# Working Through a Nanobody Interface on an ASCH Domain-Containing Protein

The target is an ASCH domain-containing protein from an unclassified Rhodanobacter: MSTKSARIDYLAAALSAQFPARSVTRTFRMHTERPDSELEPGLFTVLGNGVADYPYEHSDYGPGLDAPAQTELGALRLIVTGQIKLAEGTEGAQVEAAEFDMLADLEAFANAAIGDDKLVTLRLLNARQSAQLDAPYGWIHTEWLLPLLEE

The starting binder is a nanobody, numbered here sequentially along its chain: QVQLAESGGGLVQAGGSLRLSCAASGRTSGLYAMGWFRQAPGKERDFVAGIKLSDGSTYYADSVKGRFTITRDNYKNTLYLQMDSLKPEDTAVYYCKGYVLIDGGVRARLVWGQGTLVTVSS

Folding the sequences together gives this model.
């Protein structure tokens, strides 16, 4: 298993440990392919989304002499989706509130990451939500950067 | 380079208070998060409290919530830990830790201070 995949697995496990009432998975499926037991408490899916481009610029050690191999690894880009199903007849604003609750959990996760060297650099880049189009189903789509922490 | 220097440790009676300081110096422009850790003799280093410098959000270990307060002086690049209602279990060497974004923010480096001893007598 690659080092990048292991970092994503670690994040998913930490997220699951912090929010045991919710479901966490590494494989995205459409809500029609998910059991209600996963959707009703809110389901997070953690996905790789490539790497950030490395700036190729000066090093503190001079041109080309001490460029470590790790300077080319860059930061992981990640997606964390949330999916939720509320009771039939739930209004779109109630779905929207539940989506914000999932986002607040992800923000709390990122704050708690201050105590974990493997996750401390996690940074939210943006978040989008369903715009009430699928009530009683809700979803969020969040994009993250996870810089590599040098020892 | 960033350097961290702790001060304010000492001997205090149980129930007392103490305020630790951590001064950050050097190339602090990339400093993005700071925190306090502590290590009691024969134990691993434990997280105490942390702060993100971008938005001021804070996080505390359960063992210190409500007793310790982390704050930052934006003008002096100094991190503080106010420790109230101290217990003998809080006896440890306290370390300041910093996280510095480098290479345009795609990598990060950690920095430790030297530590300051806090002893809480019963």
């Amino acid at each position: 298993m690659s080092t990048k995949s292991a970092r994503i697995d670690y994040l998913a496990a930490a997220l699951s440990a912090q929010f045991p009432a919710r479901s966490v998975t590494r494989t995205f499926r459409m809500h029609t392919e998910r059991p209600d037991s996963e959707l009703e408490p809110g389901l997070f899916t953690v996905l790789g989304n490539g790497v950030a481009d490395y700036p190729y610029e000066h090093s503190d050690y001079g041109p080309g002499l001490d460029a470590p191999a790790q300077t080319e690894l860059g930061a992981l880009r990640l997606i964390v989706t949330g999916q939720i199903k509320l009771a039939e007849g739930t209004e779109g604003a109630q779905v929207e509130a539940a989506e914000f609750d999932m986002l607040a959990d992800l923000e709390a996760f990122a704050n708690a990451a201050i105590g974990d060297d493997k996750l401390v650099t996690l940074r939210l880049l943006n978040a989008r939500q369903s715009a009430q189009l699928d009530a009683p189903y809700g979803w969020i789509h969040t994009e993250w950067l996870l810089p590599l922490l040098e020892e | 380079q960033v350097q961290l220097a702790e001060s304010g440790g000492g001997l205090v009676q149980a129930g007392g208070s103490l305020r630790l300081s951590c001064a950050a110096s050097g190339r602090t422009s990339g400093l993005y998060a700071m925190g306090w850790f502590r290590q009691a003799p024969g134990k691993e280093r434990d997280f105490v409290a942390g702060i993100k410098l971008s938005d001021g959000s804070t996080y505390y270990a359960d063992s210190v919530k409500g007793r310790f307060t982390i704050t930052r002086d934006n003008y002096k690049n100094t991190l503080y830990l106010q420790m109230d209602s101290l217990k003998p279990e809080d006896t440890a060497v306290y370390y300041c830790k910093g996280y510095v974004l480098i290479d345009g923010g795609v990598r990060a480096r950690l920095v430790w201070g030297q530590g300051t001893l806090v002893t809480v007598s019963s």

All structures and outcomes below are computed, not measured: each effect comes from comparing how a structure prediction model rates the interface before and after an edit.

## CDR2 and the CDR3 Loop

Problem: Round 1 applies p.Tyr59Ile + p.Tyr99Phe + p.Arg107Thr to the starting design, one edit in CDR2 and two in CDR3. What happens to predicted binding?

Solution: It becomes far weaker, and the starting design remains the running best. Before the edits, Tyr59 packs against target Asn111, Ala112 and Ile114, Tyr99 hydrogen-bonds to target Asp117, and Arg107 forms a salt bridge with target Glu150. Afterwards the model finds no placement it trusts, so the new contacts cannot be read, nor can the loss be pinned on one edit.

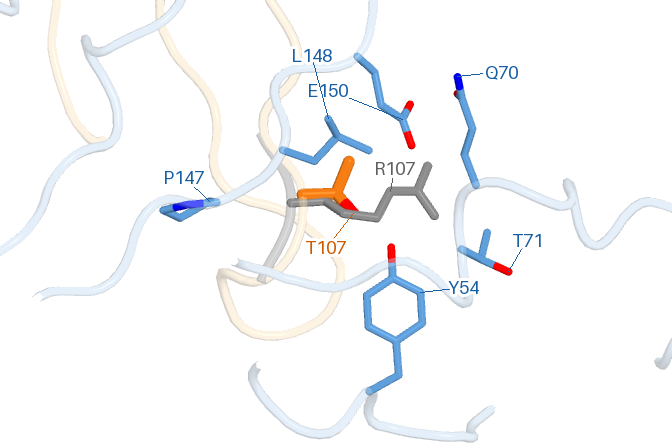
Close-up of p.Arg107Thr laid onto the earlier design's pose, with the old side chain gray, the new one orange, and target residues including Tyr54, Leu148 and Glu150 blue. Here and below, any dashes link polar atoms that lie close in one sampled model; the text goes by what most predictions agree on, which may be fewer bonds.

Problem: Round 2 tries p.Gly104Ser + p.Gly105Arg + p.Arg109Leu, all in CDR3, on the same starting design. Helpful, harmless or harmful?

Solution: The trio is predicted to be very harmful, and the running best is unchanged. Gly104 and Gly105 make only slight contact with the target, whereas Arg109 has a salt bridge with target Glu150. Leucine carries no charge to replace it, which may contribute, but the edits came together and the variant has no reliable pose.

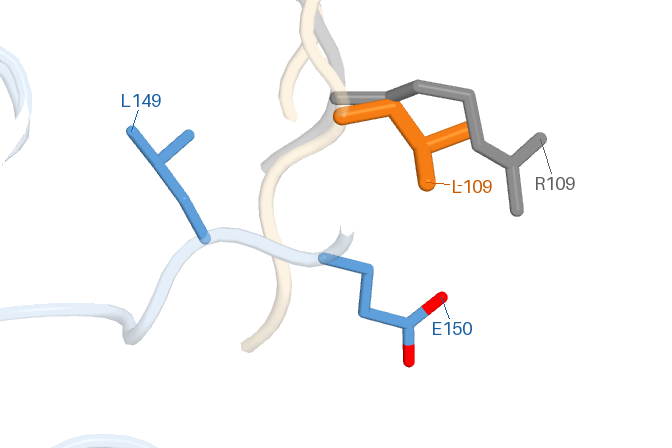
Close-up of p.Arg109Leu, with target Leu149 and Glu150.

Problem: Round 3 makes a single CDR2 edit, p.Lys52Arg, keeping the positive charge. Does it matter?

Solution: Yes: the edit comes out ahead in the prediction and becomes the running best. Lys52 packs on target Ile114; Arg52 keeps that contact and adds a hydrogen bond to the backbone of target Ala110. That extra polar contact is a likely reason for the gain, although Tyr32 also picks up a hydrogen bond to the backbone of target Leu122.

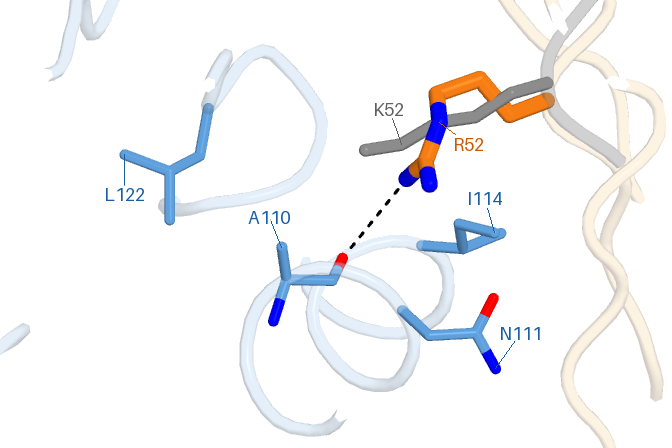
Close-up of p.Lys52Arg, with target Ala110, Asn111, Ile114 and Leu122.

Problem: Round 4 combines p.Val106Tyr + p.Leu110Arg, in the middle and at the end of CDR3. Which way does computed binding go?

Solution: It goes up, and both edits are carried forward. Tyr106 keeps the backbone pairing with target Leu148 and the packing on Ala52 and Ala75, while reaching target Asp53 and Leu145 as well. Arg110 still packs on target Leu149 and gains a salt bridge with Asp117 and a hydrogen bond to the backbone of Glu150. Opposite charges meeting at Asp117 plausibly help, but this round cannot divide the credit.

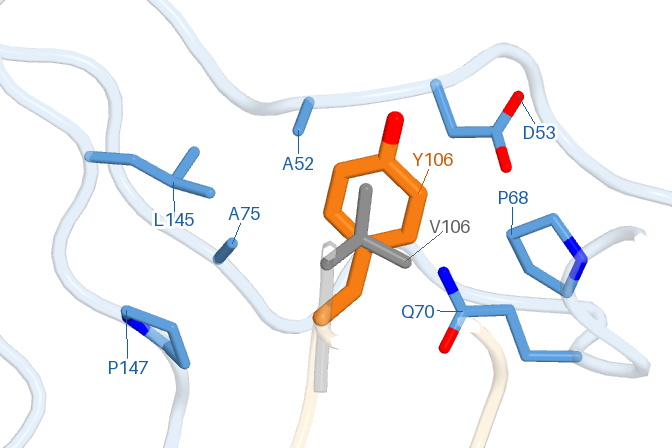
Close-up of p.Val106Tyr, with target residues including Ala52, Asp53, Ala75 and Leu145.

## CDR2 Positions 52 to 59 and the Middle of CDR3

Problem: Round 5 returns to CDR2 with p.Arg52Ile, exchanging a charged side chain for a greasy one. How does it fare?

Solution: The modelled interaction gets much weaker, so Arg52 stays. Ile52 still packs on target Ile114, but the hydrogen bond to the backbone of Ala110 is gone. Isoleucine's side chain cannot form one, which probably accounts for part of the drop; Thr58 also loses its backbone hydrogen bond to target Asn111.

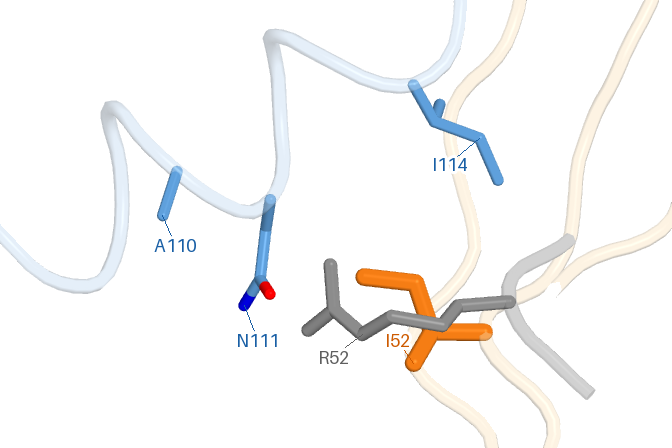
Close-up of p.Arg52Ile, with target Ala110, Asn111 and Ile114.

Problem: Round 6 tests p.Thr58Asn, a swap between two small polar residues in CDR2. Is there an effect?

Solution: Essentially none: the edit is predicted to be harmless, and the running best stands. The hydrogen bond to target Asn111 comes from the binder's backbone at position 58 and survives the swap, which fits the flat result.

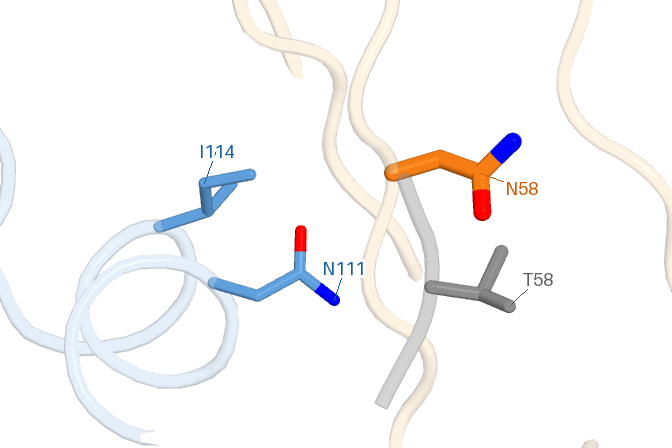
Close-up of p.Thr58Asn, with target Asn111 and Ile114.

Problem: Round 7 applies p.Tyr106Val, restoring the original residue in CDR3 while Arg110 remains. Does predicted binding fall back?

Solution: No, it holds about level, and the running best keeps Tyr106. Val106 gives up the packing on target Ala52, Asp53 and Leu145 but retains Ala75 and the backbone pairing with Leu148, adding another with Ala75. Since tyrosine is not needed here, the gain in round 4 probably owes more to Arg110.

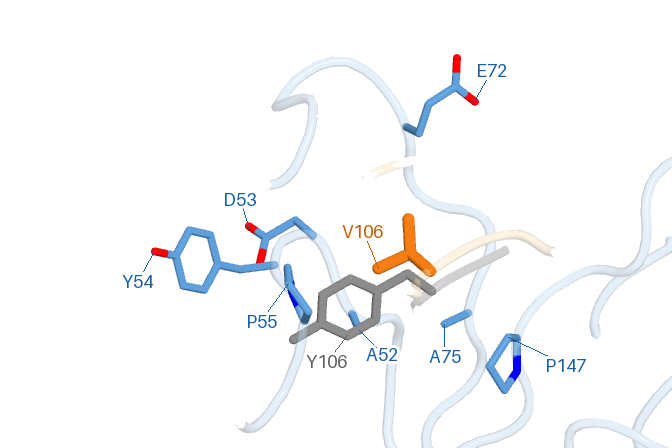
Close-up of p.Tyr106Val, with target residues including Ala52, Asp53, Ala75 and Pro147.

Problem: Round 8 makes the CDR2 edit p.Tyr59His, trading one aromatic ring for a smaller, more polar one. What is the result?

Solution: Predicted binding is practically unchanged, and Tyr59 is retained. His59 packs on the same target residues, Asn111, Ala112 and Ile114, so a smaller ring seems to suffice. Nearby, Arg52 gains a hydrogen bond to Asn111 as Thr58 loses its own.

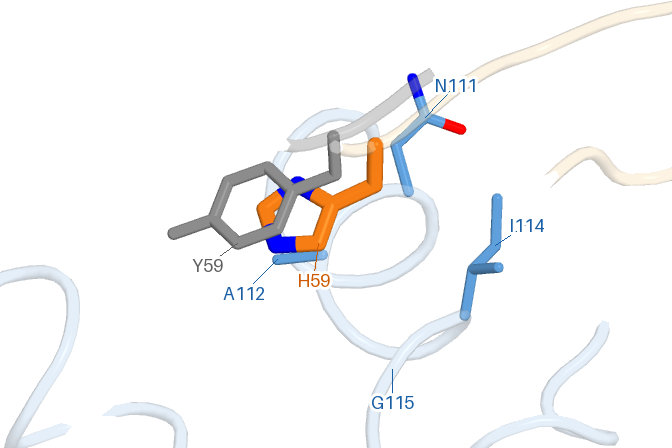
Close-up of p.Tyr59His, with target Asn111, Ala112, Ile114 and Gly115.

Problem: Round 9 applies p.Asp103Gly in CDR3, removing a negatively charged side chain altogether. Better or worse?

Solution: Better: the edit comes out ahead and joins the running best. Asp103 has no steady contact with the target in the previous best, while Gly103 makes a backbone hydrogen bond to target Asp60. Taking a negative charge away from an acidic neighbour is a plausible reason.

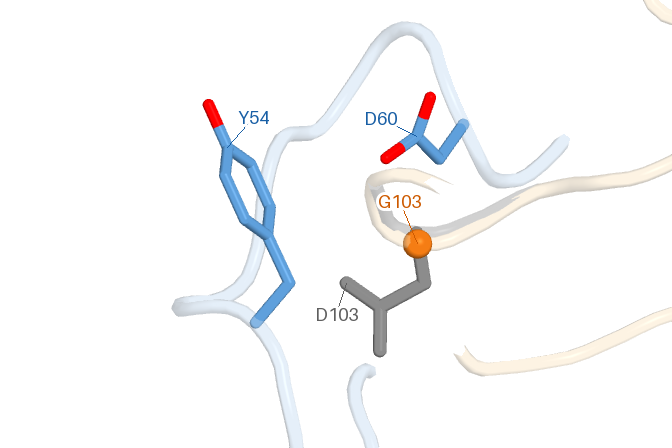
Close-up of p.Asp103Gly, with the old binder laid onto the new pose and target Tyr54 and Asp60 shown.

## Along CDR3, with Position 52 Beside It

Problem: Round 10 tries p.Tyr99Ile in CDR3, which removes both a ring and a hydroxyl. Can the interface spare them?

Solution: Apparently so, as computed binding barely moves; the running best still has Tyr99. Ile99 loses the hydrogen bond to target Asp117 but goes on packing against Val120 and Leu149. Greasy contact may be enough at this spot.

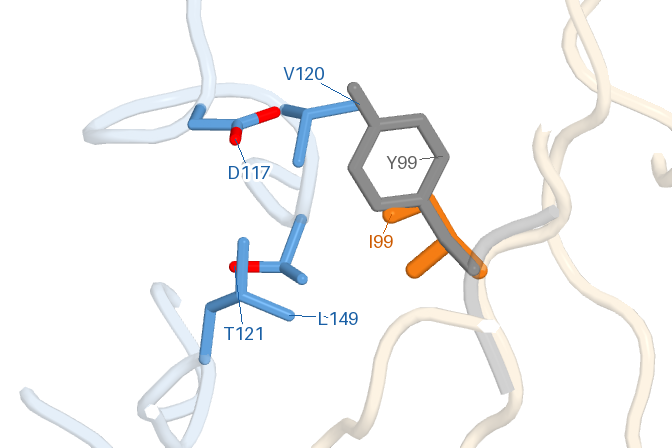
Close-up of p.Tyr99Ile, with target Asp117, Val120, Thr121 and Leu149.

Problem: Round 11 puts a positive charge at the same position with p.Tyr99Arg. Asp117 of the target is close by, so does it help?

Solution: It is predicted to be strongly harmful, and the edit is dropped. No dependable pose emerges, so there are no new contacts to explain the fall. One inference is that a long, charged side chain suits poorly the place where Tyr99 and Ile99 pack on target Val120 and Leu149.

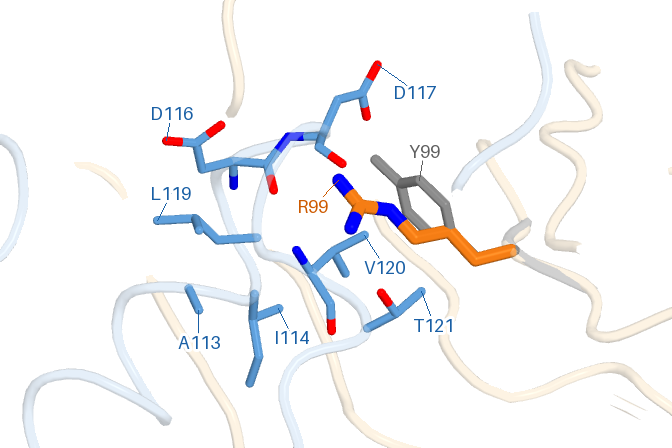
Close-up of p.Tyr99Arg laid onto the earlier design's pose, with target residues including Asp117, Val120 and Thr121.

Problem: Round 12 pairs p.Gly105Arg + p.Ala108Tyr, two much larger side chains in CDR3. Does the added bulk pay?

Solution: No, the pair comes out behind, and the running best is kept. Tyr108 gathers many contacts, including target Val120, Thr121 and Pro147, and keeps its backbone pairing with Leu148 and Glu150. Arg105, however, lies close to target Arg123, where like charges should repel. Arg107 also loses a salt bridge with target Asp53. The two edits cannot be separated.

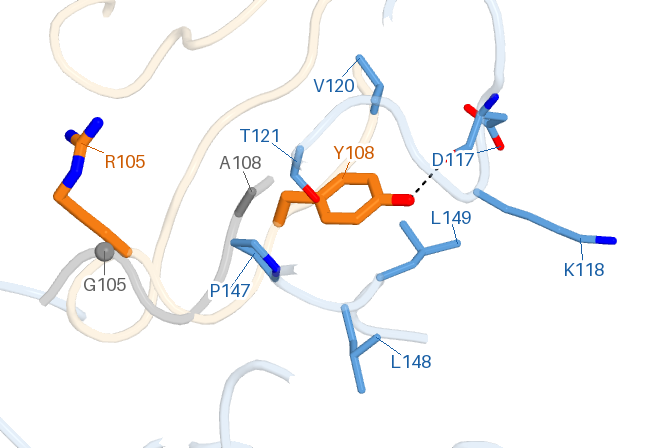
Close-up of p.Gly105Arg + p.Ala108Tyr, with target residues including Asp117, Val120, Pro147 and Leu148.

Problem: Round 13 repeats p.Arg52Ile in CDR2, now with Gly103 in place. Does the new background change the answer?

Solution: It does not: predicted binding is again far weaker, and Arg52 stays. Packing on target Ile114 persists while the hydrogen bond to the backbone of Ala110 disappears, and this time no other contact is lost. That makes the missing polar contact a stronger suspect.

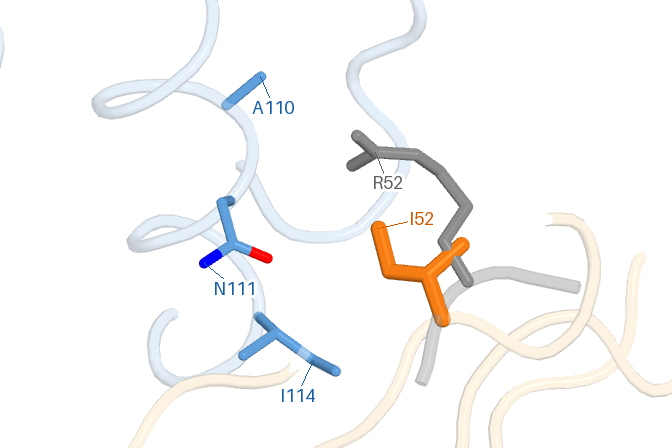
Close-up of p.Arg52Ile in the later design, with target Ala110, Asn111 and Ile114.

Problem: Round 14 places a modest greasy side chain in CDR3 with p.Gly105Val. What does the prediction say?

Solution: The modelled interaction gets weaker, and Gly105 is kept. Val105 only grazes target Arg123 and Pro147, so it adds little of its own. Meanwhile, Arg107 loses its salt bridge with target Asp53 and Tyr106 its packing on Tyr54, which may be where the cost lies.

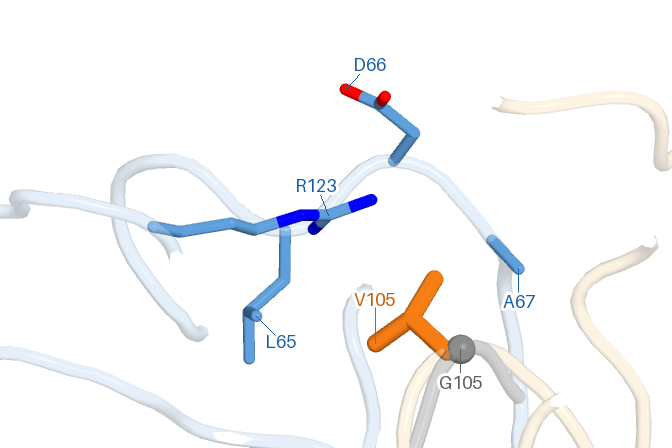
Close-up of p.Gly105Val, with the old binder laid onto the new pose and target Leu65, Asp66, Ala67 and Arg123 shown.

Problem: Round 15 combines p.Gly105Tyr + p.Ala108Gly + p.Arg109Lys in CDR3. Where does this trio land?

Solution: It comes out ahead, and all three edits enter the running best. Tyr105 packs on target Asp53, Gln70 and Leu73. Gly108 keeps the backbone pairing with Leu148 and Glu150 and adds a backbone hydrogen bond to Tyr54. Lys109 packs on Glu150, though the salt bridge seen with Arg109 is gone. The new aromatic contacts may help, but the whole pose shifts and no single edit can claim the gain.

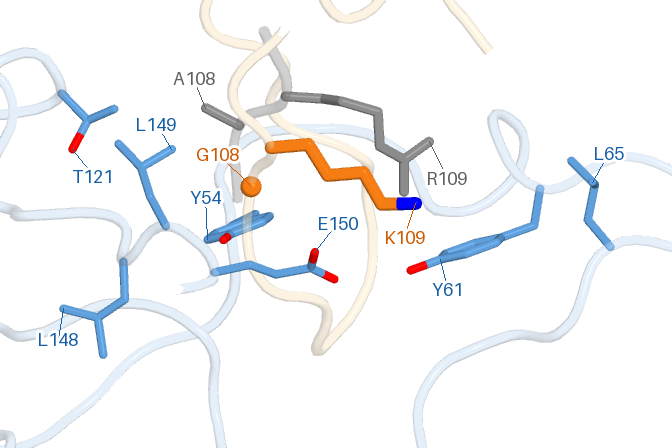
Close-up of p.Ala108Gly + p.Arg109Lys, with target residues including Tyr54, Leu148, Leu149 and Glu150.

Problem: Round 16 tests p.Arg52Lys + p.Gly104Phe, one edit in CDR2 and one in CDR3. How does the pair do?

Solution: Computed binding goes down sharply, and neither edit is kept. Arg52 loses its established place beside target Ala110 and Ile114, and Gly104 had only grazed Asp53 and Tyr54. With no credible pose for the variant, the contacts do not show which edit does the damage.

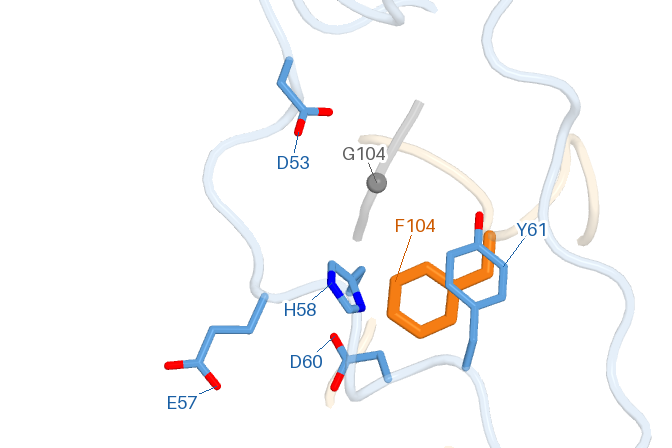
Close-up of p.Gly104Phe laid onto the earlier design's pose, with target residues including Asp53, His58, Asp60 and Tyr61.

Problem: Round 17 makes the CDR3 edit p.Arg107His. Is the arginine essential?

Solution: Not by this prediction, which shows no real change; Arg107 remains in the running best. His107 loses the salt bridge with target Glu72 but hydrogen-bonds to Glu150 and packs on it and Leu73. One polar contact with an acidic residue may stand in for another.

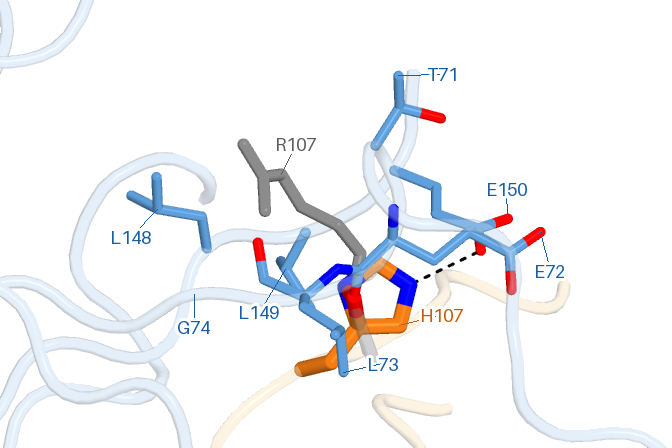
Close-up of p.Arg107His, with target residues including Glu72, Leu73, Leu148 and Glu150.

The overall best is therefore the design from round 15, predicted to bind far more strongly than the start. It carries p.Lys52Arg + p.Asp103Gly + p.Gly105Tyr + p.Val106Tyr + p.Ala108Gly + p.Arg109Lys + p.Leu110Arg: QVQLAESGGGLVQAGGSLRLSCAASGRTSGLYAMGWFRQAPGKERDFVAGIRLSDGSTYYADSVKGRFTITRDNYKNTLYLQMDSLKPEDTAVYYCKGYVLIGGYYRGKRVWGQGTLVTVSS

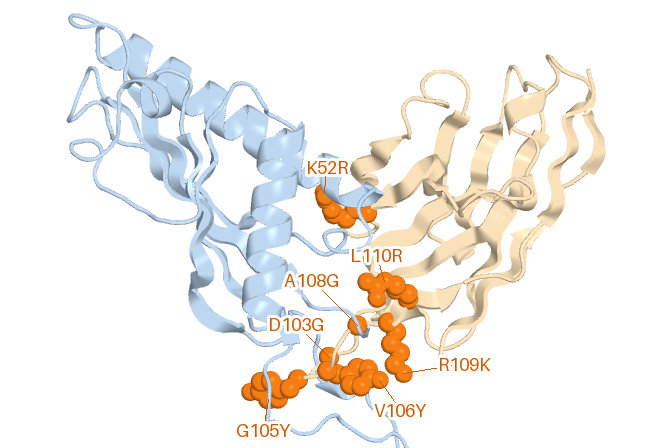
The whole final complex, with the target pale blue, the binder pale orange, and side chains that differ from the start as orange spheres.

## What This Target Wants from a Binder

The predictions favor arginine at position 52 most clearly: it beats lysine in a direct swap, and isoleucine fails there twice. The side chain should both pack on target Ile114 and hydrogen-bond to the backbone of Ala110.

At position 59, tyrosine and histidine perform alike, so an aromatic ring is a sound choice; isoleucine was tried only within a failing trio. Position 58 accepts threonine or asparagine. Position 99 accepts tyrosine or isoleucine, while arginine should be avoided.

The target's acidic residues favor positive or polar partners. Arg110 meets Asp117 and appears valuable, though it arrived with Tyr106, which valine can replace. Position 107 takes arginine or histidine. Near Asp60, glycine at 103 is preferred to aspartate.

Advice on the rest of CDR3 is more tentative. At position 105, valine alone is unfavorable and arginine appears only in losing combinations, while tyrosine appears in a winning one. Gly108 and Lys109 share that win, so their separate worth is unknown.